Scientist: The target is bacterial 6-carboxy-5,6,7,8-tetrahydropterin synthase: MKTSITKICTFAAAHSLPNHQGRCRNLHGHTYTLEVTVEGAIREDGPAAGMVLDFADLEQAIEDLVLSRLDHSYLNEVLEVVPTAEAIAGWVFTVLRQRGLPVTRVRLWESPTSHADVTE

The starting nanobody, numbered sequentially along its chain, is: QLQLVESGGGLVQPGGSLRLSCEASGFTFTRGAMYWYRQAPGKQRELVAFIIYSGGANYADSVKGRFTISRDNAKNTVYLQMNSLRPEDTAIYYCAKIYEENGEFEIYWGKGTPVTVSS

Colleague: All structures and binding outcomes here come from computation rather than measurement.

Scientist: In what direction, if any, would Ile52Tyr in the binder's CDR2 move binding to the target?

Colleague: Downward, in the prediction. Neither this candidate nor the starting design can be placed reliably on the target, so contacts can't explain why. The starting design remains the template, the best so far, on which each new candidate is built.

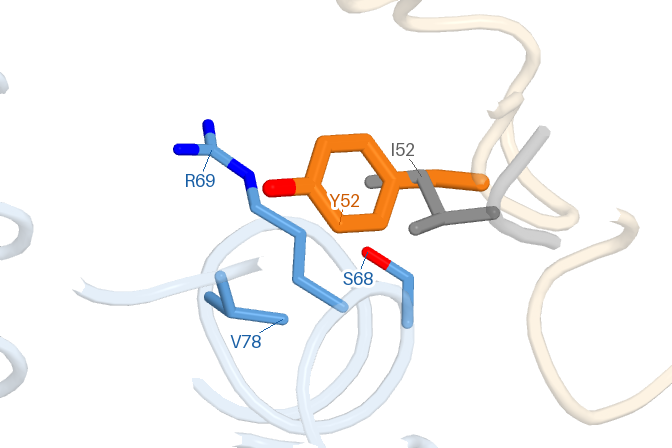
Ile52Tyr, with the old side chain gray, the new one orange, and target Ser68, Arg69 and Val78 blue. In every panel, a dashed line is a polar contact in that particular model; the text counts only contacts that most of the models share.

Scientist: Does Glu106Thr in CDR3 do anything to binding at all?

Colleague: Yes, it's predicted to strengthen it, and this becomes the template. The binder now takes a defined position, with Thr106 just grazing target Leu27. So faint a contact explains little, and removing the glutamate's charge or length may matter more.

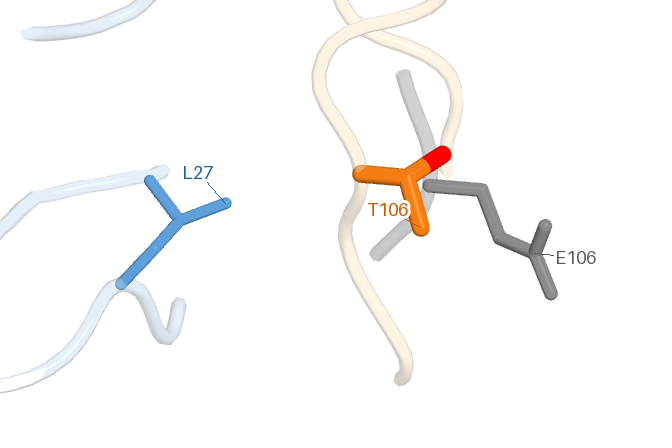
Glu106Thr beside target Leu27.

Scientist: On this template, does Ile52Tyr help or hurt?

Colleague: It hurts predicted binding badly. Binder Ile52 rests against Ser68 and Arg69 on a target helix, and with tyrosine the placement becomes uncertain. The larger ring may not fit in this template's surroundings.

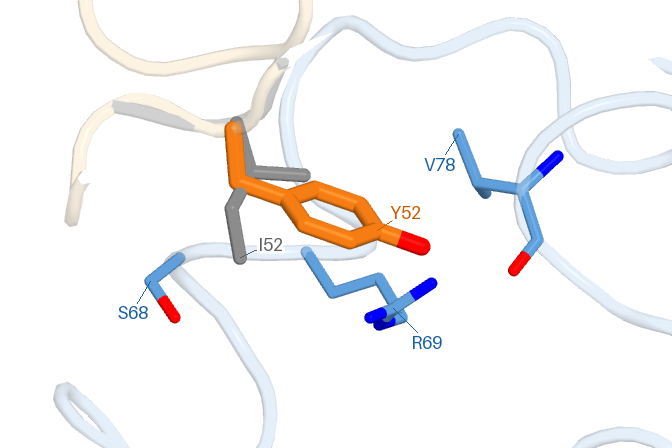
Ile52Tyr laid onto the template's pose, with target Ser68, Arg69 and Val78.

Scientist: Is binding worse or better with Arg31Thr/Tyr35Val/Phe50His/Phe105Tyr?

Colleague: Far worse, as modelled, with no dependable pose. In the template's CDR1, Arg31 forms a salt bridge with target Glu63, and Tyr35 hydrogen-bonds to the backbone of target Tyr74. Binder Tyr35 and Phe50 touch target Val78, while Phe105 in CDR3 lies across the target's strands at Ala12 to Ala14, Gly29 and His30. The mutations remove a charge and a hydrogen-bonding group and make two rings more polar, any of which could be costly.

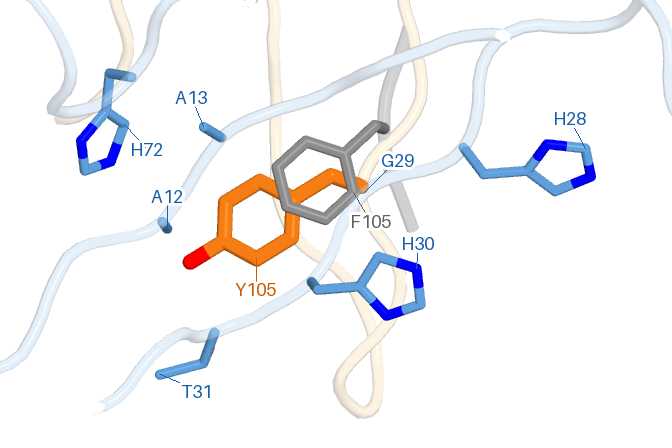
Phe105Tyr among target residues including Ala12, Ala13, Gly29 and His30.

Scientist: Which way, if any, would Phe29Ser/Ile52Thr/Glu104Arg/Thr106Glu move binding?

Colleague: Downward, by the prediction, and the pose becomes unclear. Binder Phe29 lies against target Asp71 and His72, so both it and Ile52 trade packing surface for polar groups. Binder Glu104 has no steady partner. Restoring Glu106 undoes the earlier gain, making it a suspect, though it isn't isolated here.

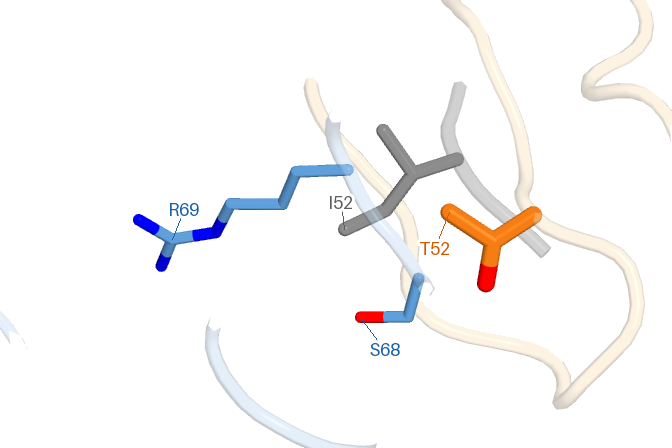
Ile52Thr beside target Ser68 and Arg69.

Scientist: Does Ile52Val do anything to binding at all?

Colleague: Not really, it's predicted to be neutral, and the template keeps isoleucine. Valine loses the contact with target Ser68 but still meets Arg69. A slightly shorter branched hydrophobic side chain seems to be enough here.

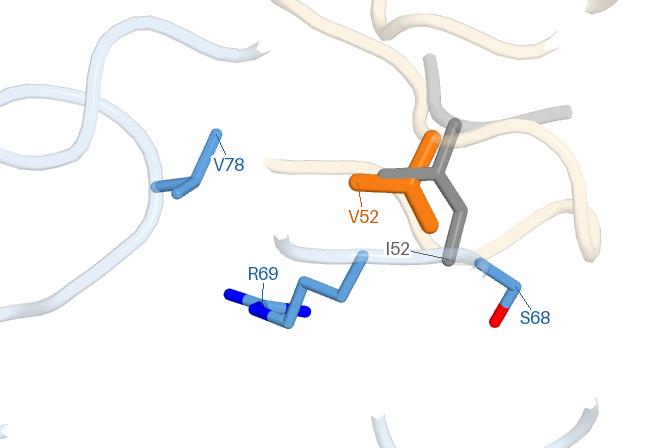
Ile52Val with target Ser68, Arg69 and Val78.

Scientist: Does Phe29Lys/Phe50Leu/Ile98Thr/Phe105Asp help or hurt?

Colleague: It's expected to hurt greatly, and no trustworthy pose emerges. Ile98 in CDR3 normally nestles against the target loop at His72, Ser73 and Tyr74. This candidate makes it polar and removes three contacting rings, putting a charge where binder Phe105 covers the target's alanines. Lost hydrophobic packing is a plausible cause, but the blame can't be divided.

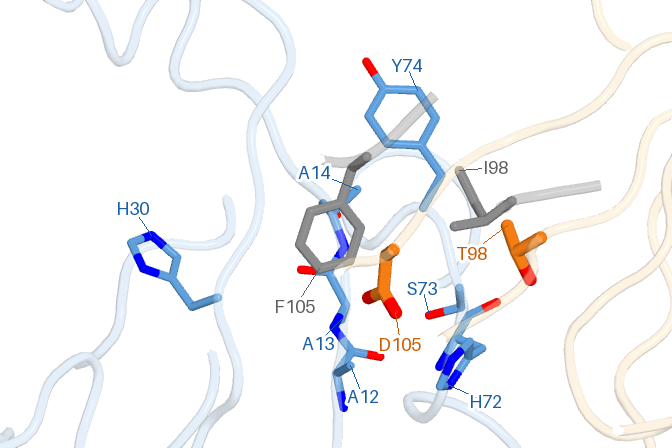
Phe105Asp/Ile98Thr laid onto the template's pose, with target Ala12 to Ala14, His30 and His72 to Tyr74.

Scientist: Is binding worse or better with Arg31Phe/Thr106Ser?

Colleague: Much worse in the prediction, which no longer settles on a pose. Phenylalanine cannot replace the arginine's salt bridge to Glu63 on the target helix. That looks more serious than trimming the light touch on target Leu27, although the two mutations aren't tested separately.

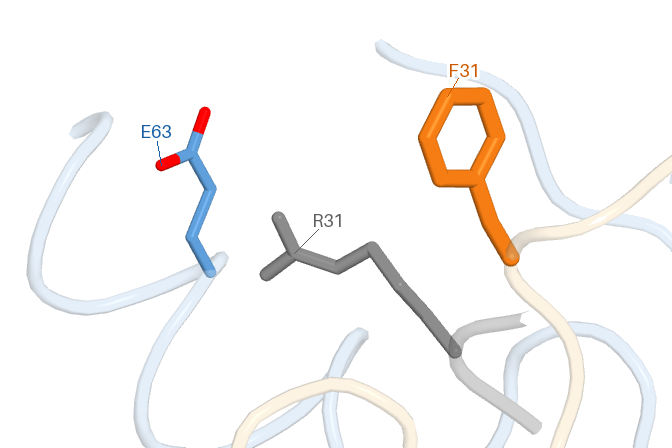
Arg31Phe beside target Glu63.

Scientist: In what direction, if any, would Phe50Tyr move binding?

Colleague: Downward, as computed. Phe50 in CDR2 leans on target Val78, and adding one hydroxyl leaves the binder's position in doubt. A polar group may be poorly accommodated beside that hydrophobic side chain.

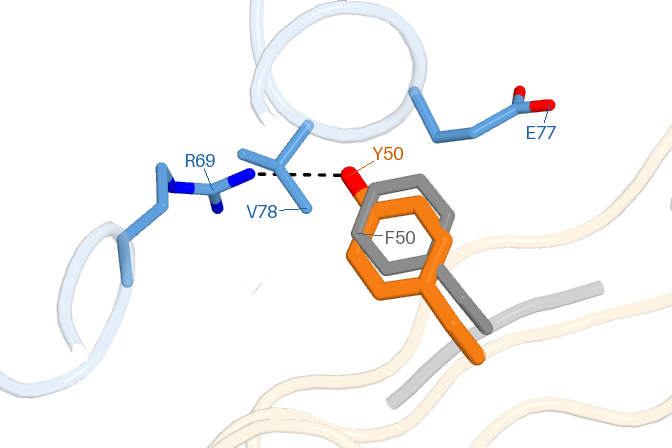
Phe50Tyr with target Arg69, Glu77 and Val78.

Scientist: Does Arg31Lys/Ser54Gly/Ile98Leu/Phe105Glu do anything to binding?

Colleague: Yes, it sharply weakens predicted binding, leaving no clear pose. Lysine keeps the charge that pairs with target Glu63, leucine stays hydrophobic, and binder Ser54 only brushes target Ser68. Swapping the ring on the target's strands for an acid is the most drastic change and the likeliest cause, though the others may contribute.

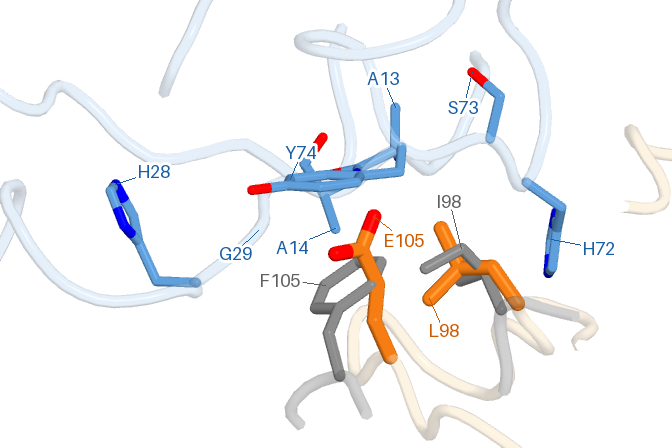
Phe105Glu/Ile98Leu laid onto the template's pose, with target residues including Ala13, Ala14, Gly29 and His72 to Tyr74.

Scientist: Does Ala33Ser/Ile52Tyr/Ser54Asn/Ile107Phe help or hurt?

Colleague: It helps predicted binding greatly, and this becomes the template. Where Ala33 in CDR1 hardly reaches the target, Ser33 makes a backbone-to-backbone hydrogen bond with target His72 and another hydrogen bond to Ser73. In CDR2, Asn54 hydrogen-bonds to target Ser68, and Tyr52 rests on target Arg69. Phe107 in CDR3 keeps the contact with target Tyr74 but gives up Leu27.

Elsewhere, binder Arg31 gains a salt bridge to target Asp71, binder Tyr53 a backbone hydrogen bond with target Ser68, and binder Tyr35 packing against target Tyr74. Binder Phe29, Tyr37 and Phe50 lose their contacts with target Asp71, Glu77 and Val78, respectively. Since Ile52Tyr is harmful alone, its companions may shift the binder enough to accommodate the ring, but the credit belongs to the set.

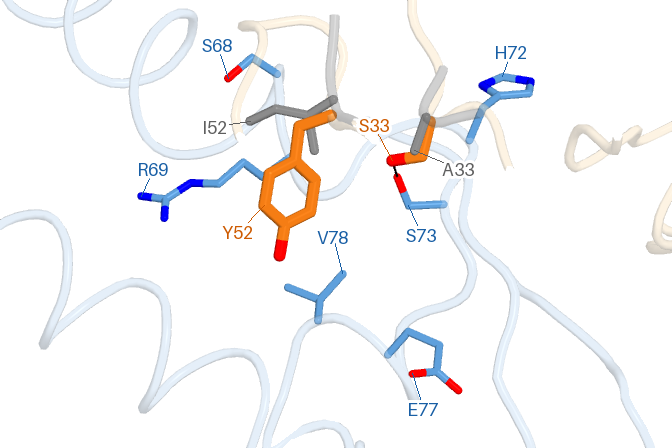
Ile52Tyr/Ala33Ser with target Ser68, Arg69, His72, Ser73, Glu77 and Val78.

Scientist: Is binding worse or better with Phe29Ser/Ser33Ala/Tyr52Thr/Asn54Ser?

Colleague: Far worse, as modelled, and the binder has no reliable placement. Two mutations revert the residues that hydrogen-bond to target Ser73 and Ser68, and the others remove rings lying on target His72 and Arg69. This fits the idea that the new polar contacts matter, without proving it.

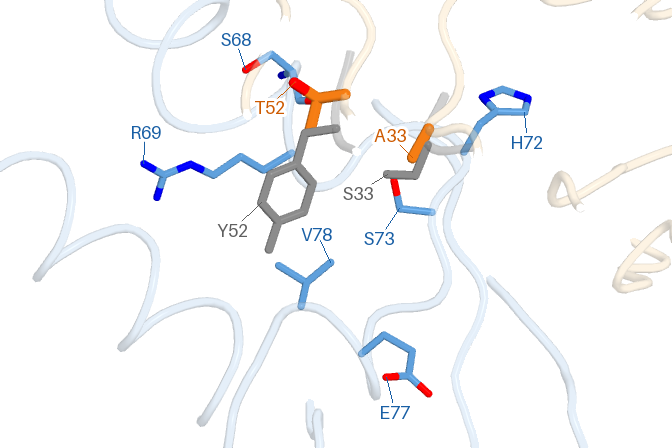
Ser33Ala/Tyr52Thr with target residues including Ser68, Arg69, His72 and Ser73.

Scientist: Which way, if any, would Tyr35Phe move binding?

Colleague: Downward, in the prediction. The ring still lies against target Tyr74 and now touches Glu77, but without its hydroxyl it can't hydrogen-bond to the Tyr74 backbone. Target His72 also loses its backbone bond with binder Ser33 and its contact with binder Phe29. Binder Tyr37 and Phe50 regain target Glu77 and Val78, apparently without making up the loss. The hydroxyl probably helps align CDR1 with the target loop.

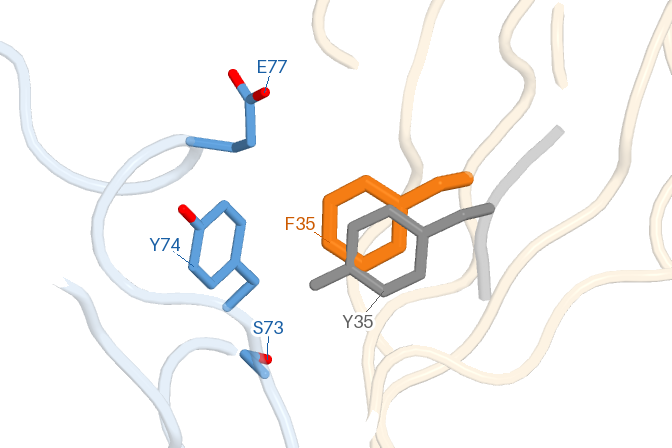
Tyr35Phe with target Ser73, Tyr74 and Glu77.

Scientist: Does Thr30Ser/Met34Arg do anything to binding at all?

Colleague: Yes, it's predicted to strengthen it, and both mutations join the template. Neither CDR1 position holds a steady contact with the target before or after, so contacts don't explain the gain. An indirect effect on the loop's shape is possible.

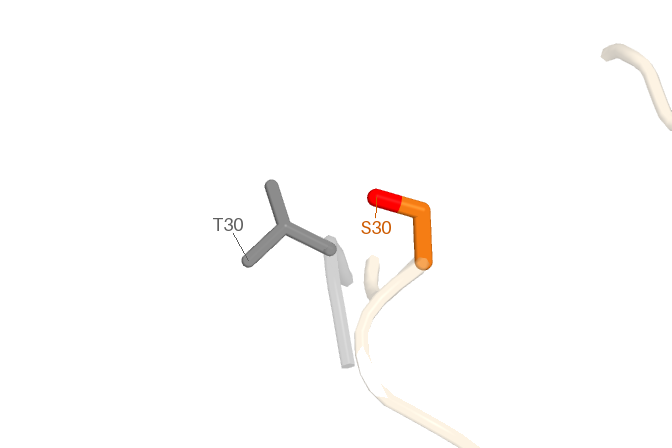
Thr30Ser, with no target residue close enough to be drawn.

Scientist: Does Phe50Leu help or hurt?

Colleague: It hurts, as computed. Either side chain sits against target Glu77, but with leucine, binder Arg31 loses its packing on target Leu67 and binder Tyr52 comes away from target Val78. Considering the earlier tyrosine result too, the plain phenyl ring may have the shape that best supports the surrounding interface.

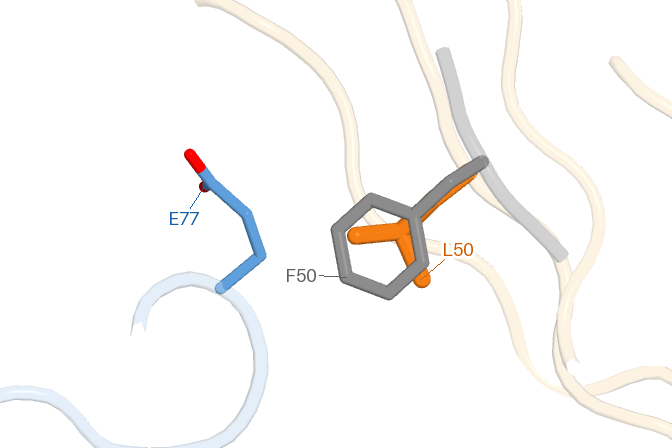
Phe50Leu beside target Glu77.

Scientist: Is binding worse or better with Phe29Leu?

Colleague: Neither; predicted binding is about unchanged, so the template stays. Binder Phe29 has no stable target contact in this template, and leucine only skims target His72. Binder Arg31 again loses target Leu67, which suggests that this contact alone counts for little.

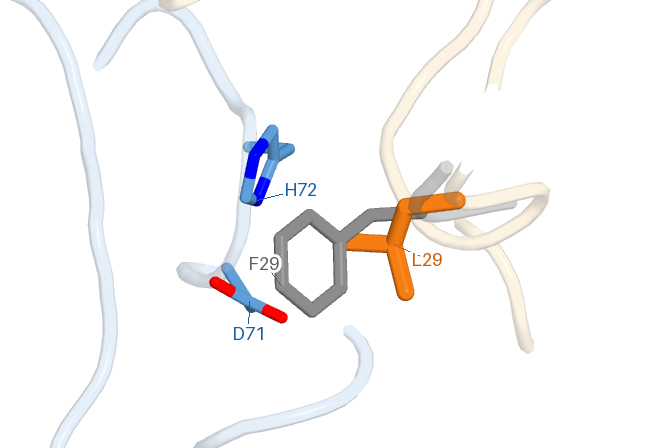
Phe29Leu with target Asp71 and His72.

Scientist: In what direction, if any, would Phe29Tyr/Tyr52Ala/Ile98Ser/Phe107Leu move binding?

Colleague: Steeply downward, by the prediction, with no convincing pose. Three packing side chains shrink at once: binder Tyr52 on target Arg69 and Val78, binder Ile98 on target Ala14 and His72 to Tyr74, and binder Phe107 on target Tyr74. Their combined loss probably matters more than the change at binder position 29.

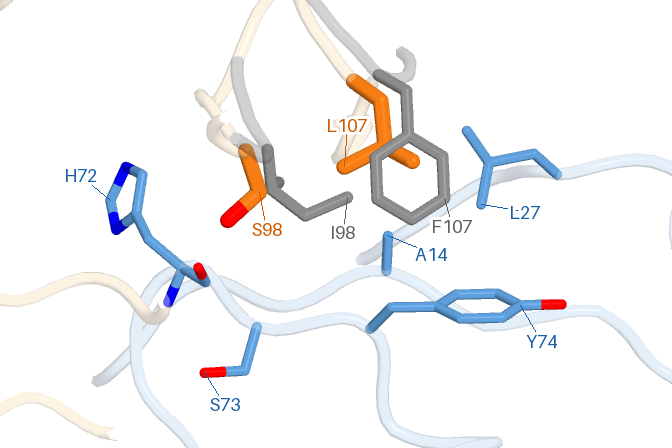
Ile98Ser/Phe107Leu laid onto the template's pose, with target Ala14, Leu27 and His72 to Tyr74.

Scientist: Does Phe29Met/Tyr35Val/Phe105Arg/Phe107Ile do anything to binding?

Colleague: Yes, it's expected to weaken it severely, and the pose is unresolved. Both binder rings that meet target Tyr74 disappear, along with the hydrogen bond to its backbone. Arginine also replaces the ring spanning target Ala12 to Ala14 and His28 to His30. That patch, rich in small residues, probably suits a flat ring better than either charge, though binder Phe105 is never mutated alone.

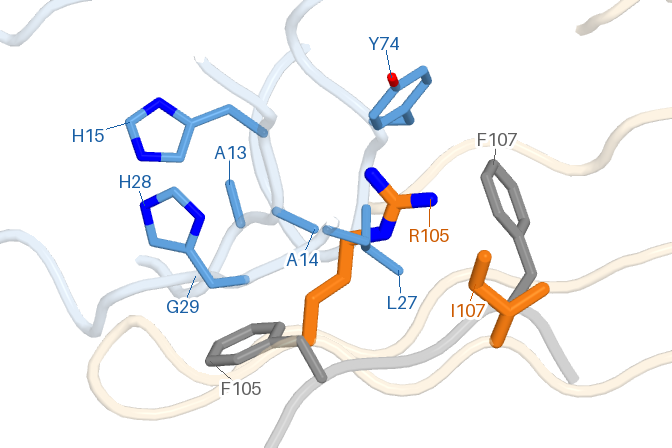
Phe105Arg/Phe107Ile laid onto the template's pose, with target residues including Ala13, Ala14, His28, Gly29 and Tyr74.

Scientist: Which design is best overall?

Colleague: The one carrying Thr30Ser/Ala33Ser/Met34Arg/Ile52Tyr/Ser54Asn/Glu106Thr/Ile107Phe: QLQLVESGGGLVQPGGSLRLSCEASGFTFSRGSRYWYRQAPGKQRELVAFIYYNGGANYADSVKGRFTISRDNAKNTVYLQMNSLRPEDTAIYYCAKIYEENGEFTFYWGKGTPVTVSS

It is predicted to bind far better than the starting design, with moderate confidence in the modelled interface.

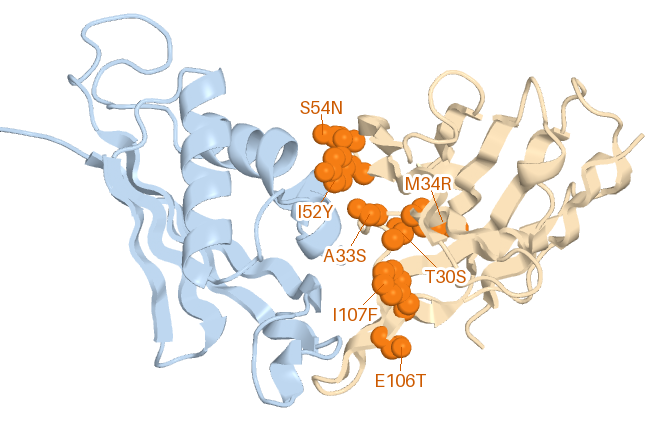
The whole final complex, with the target pale blue, the binder pale orange, and side chains that differ from the start as orange spheres.

Scientist: So what does this target want from a binder?

Colleague: The predictions favor hydrophobic packing from CDR3 alongside polar contacts from the other two loops. In CDR3, that means Phe105 across the target's strands, Ile98 against its His72 to Tyr74 loop, and Phe107 on its Tyr74. In CDR1, they favor a positive Arg31 for target Glu63 and Asp71, a small polar Ser33 for target His72 and Ser73, and Tyr35 with its hydroxyl on the target backbone. In CDR2, they favor Phe50 beside target Glu77, hydrogen bonds from Asn54 to target Asp64 and Ser68, and Tyr52 on target Arg69 and Val78, provided its companion mutations come too. The binder's Ser30 and Arg34 are favored as a pair for unclear reasons, and its position 29 tolerates leucine.

In the binder, the predictions argue against glutamate at 106, phenylalanine at 35, tyrosine or leucine at 50, and Ile52Tyr on its own. Less certainly, because the evidence comes from combined mutations, they also argue against removing the charge at 31, making 98 polar, or putting a charge at 105.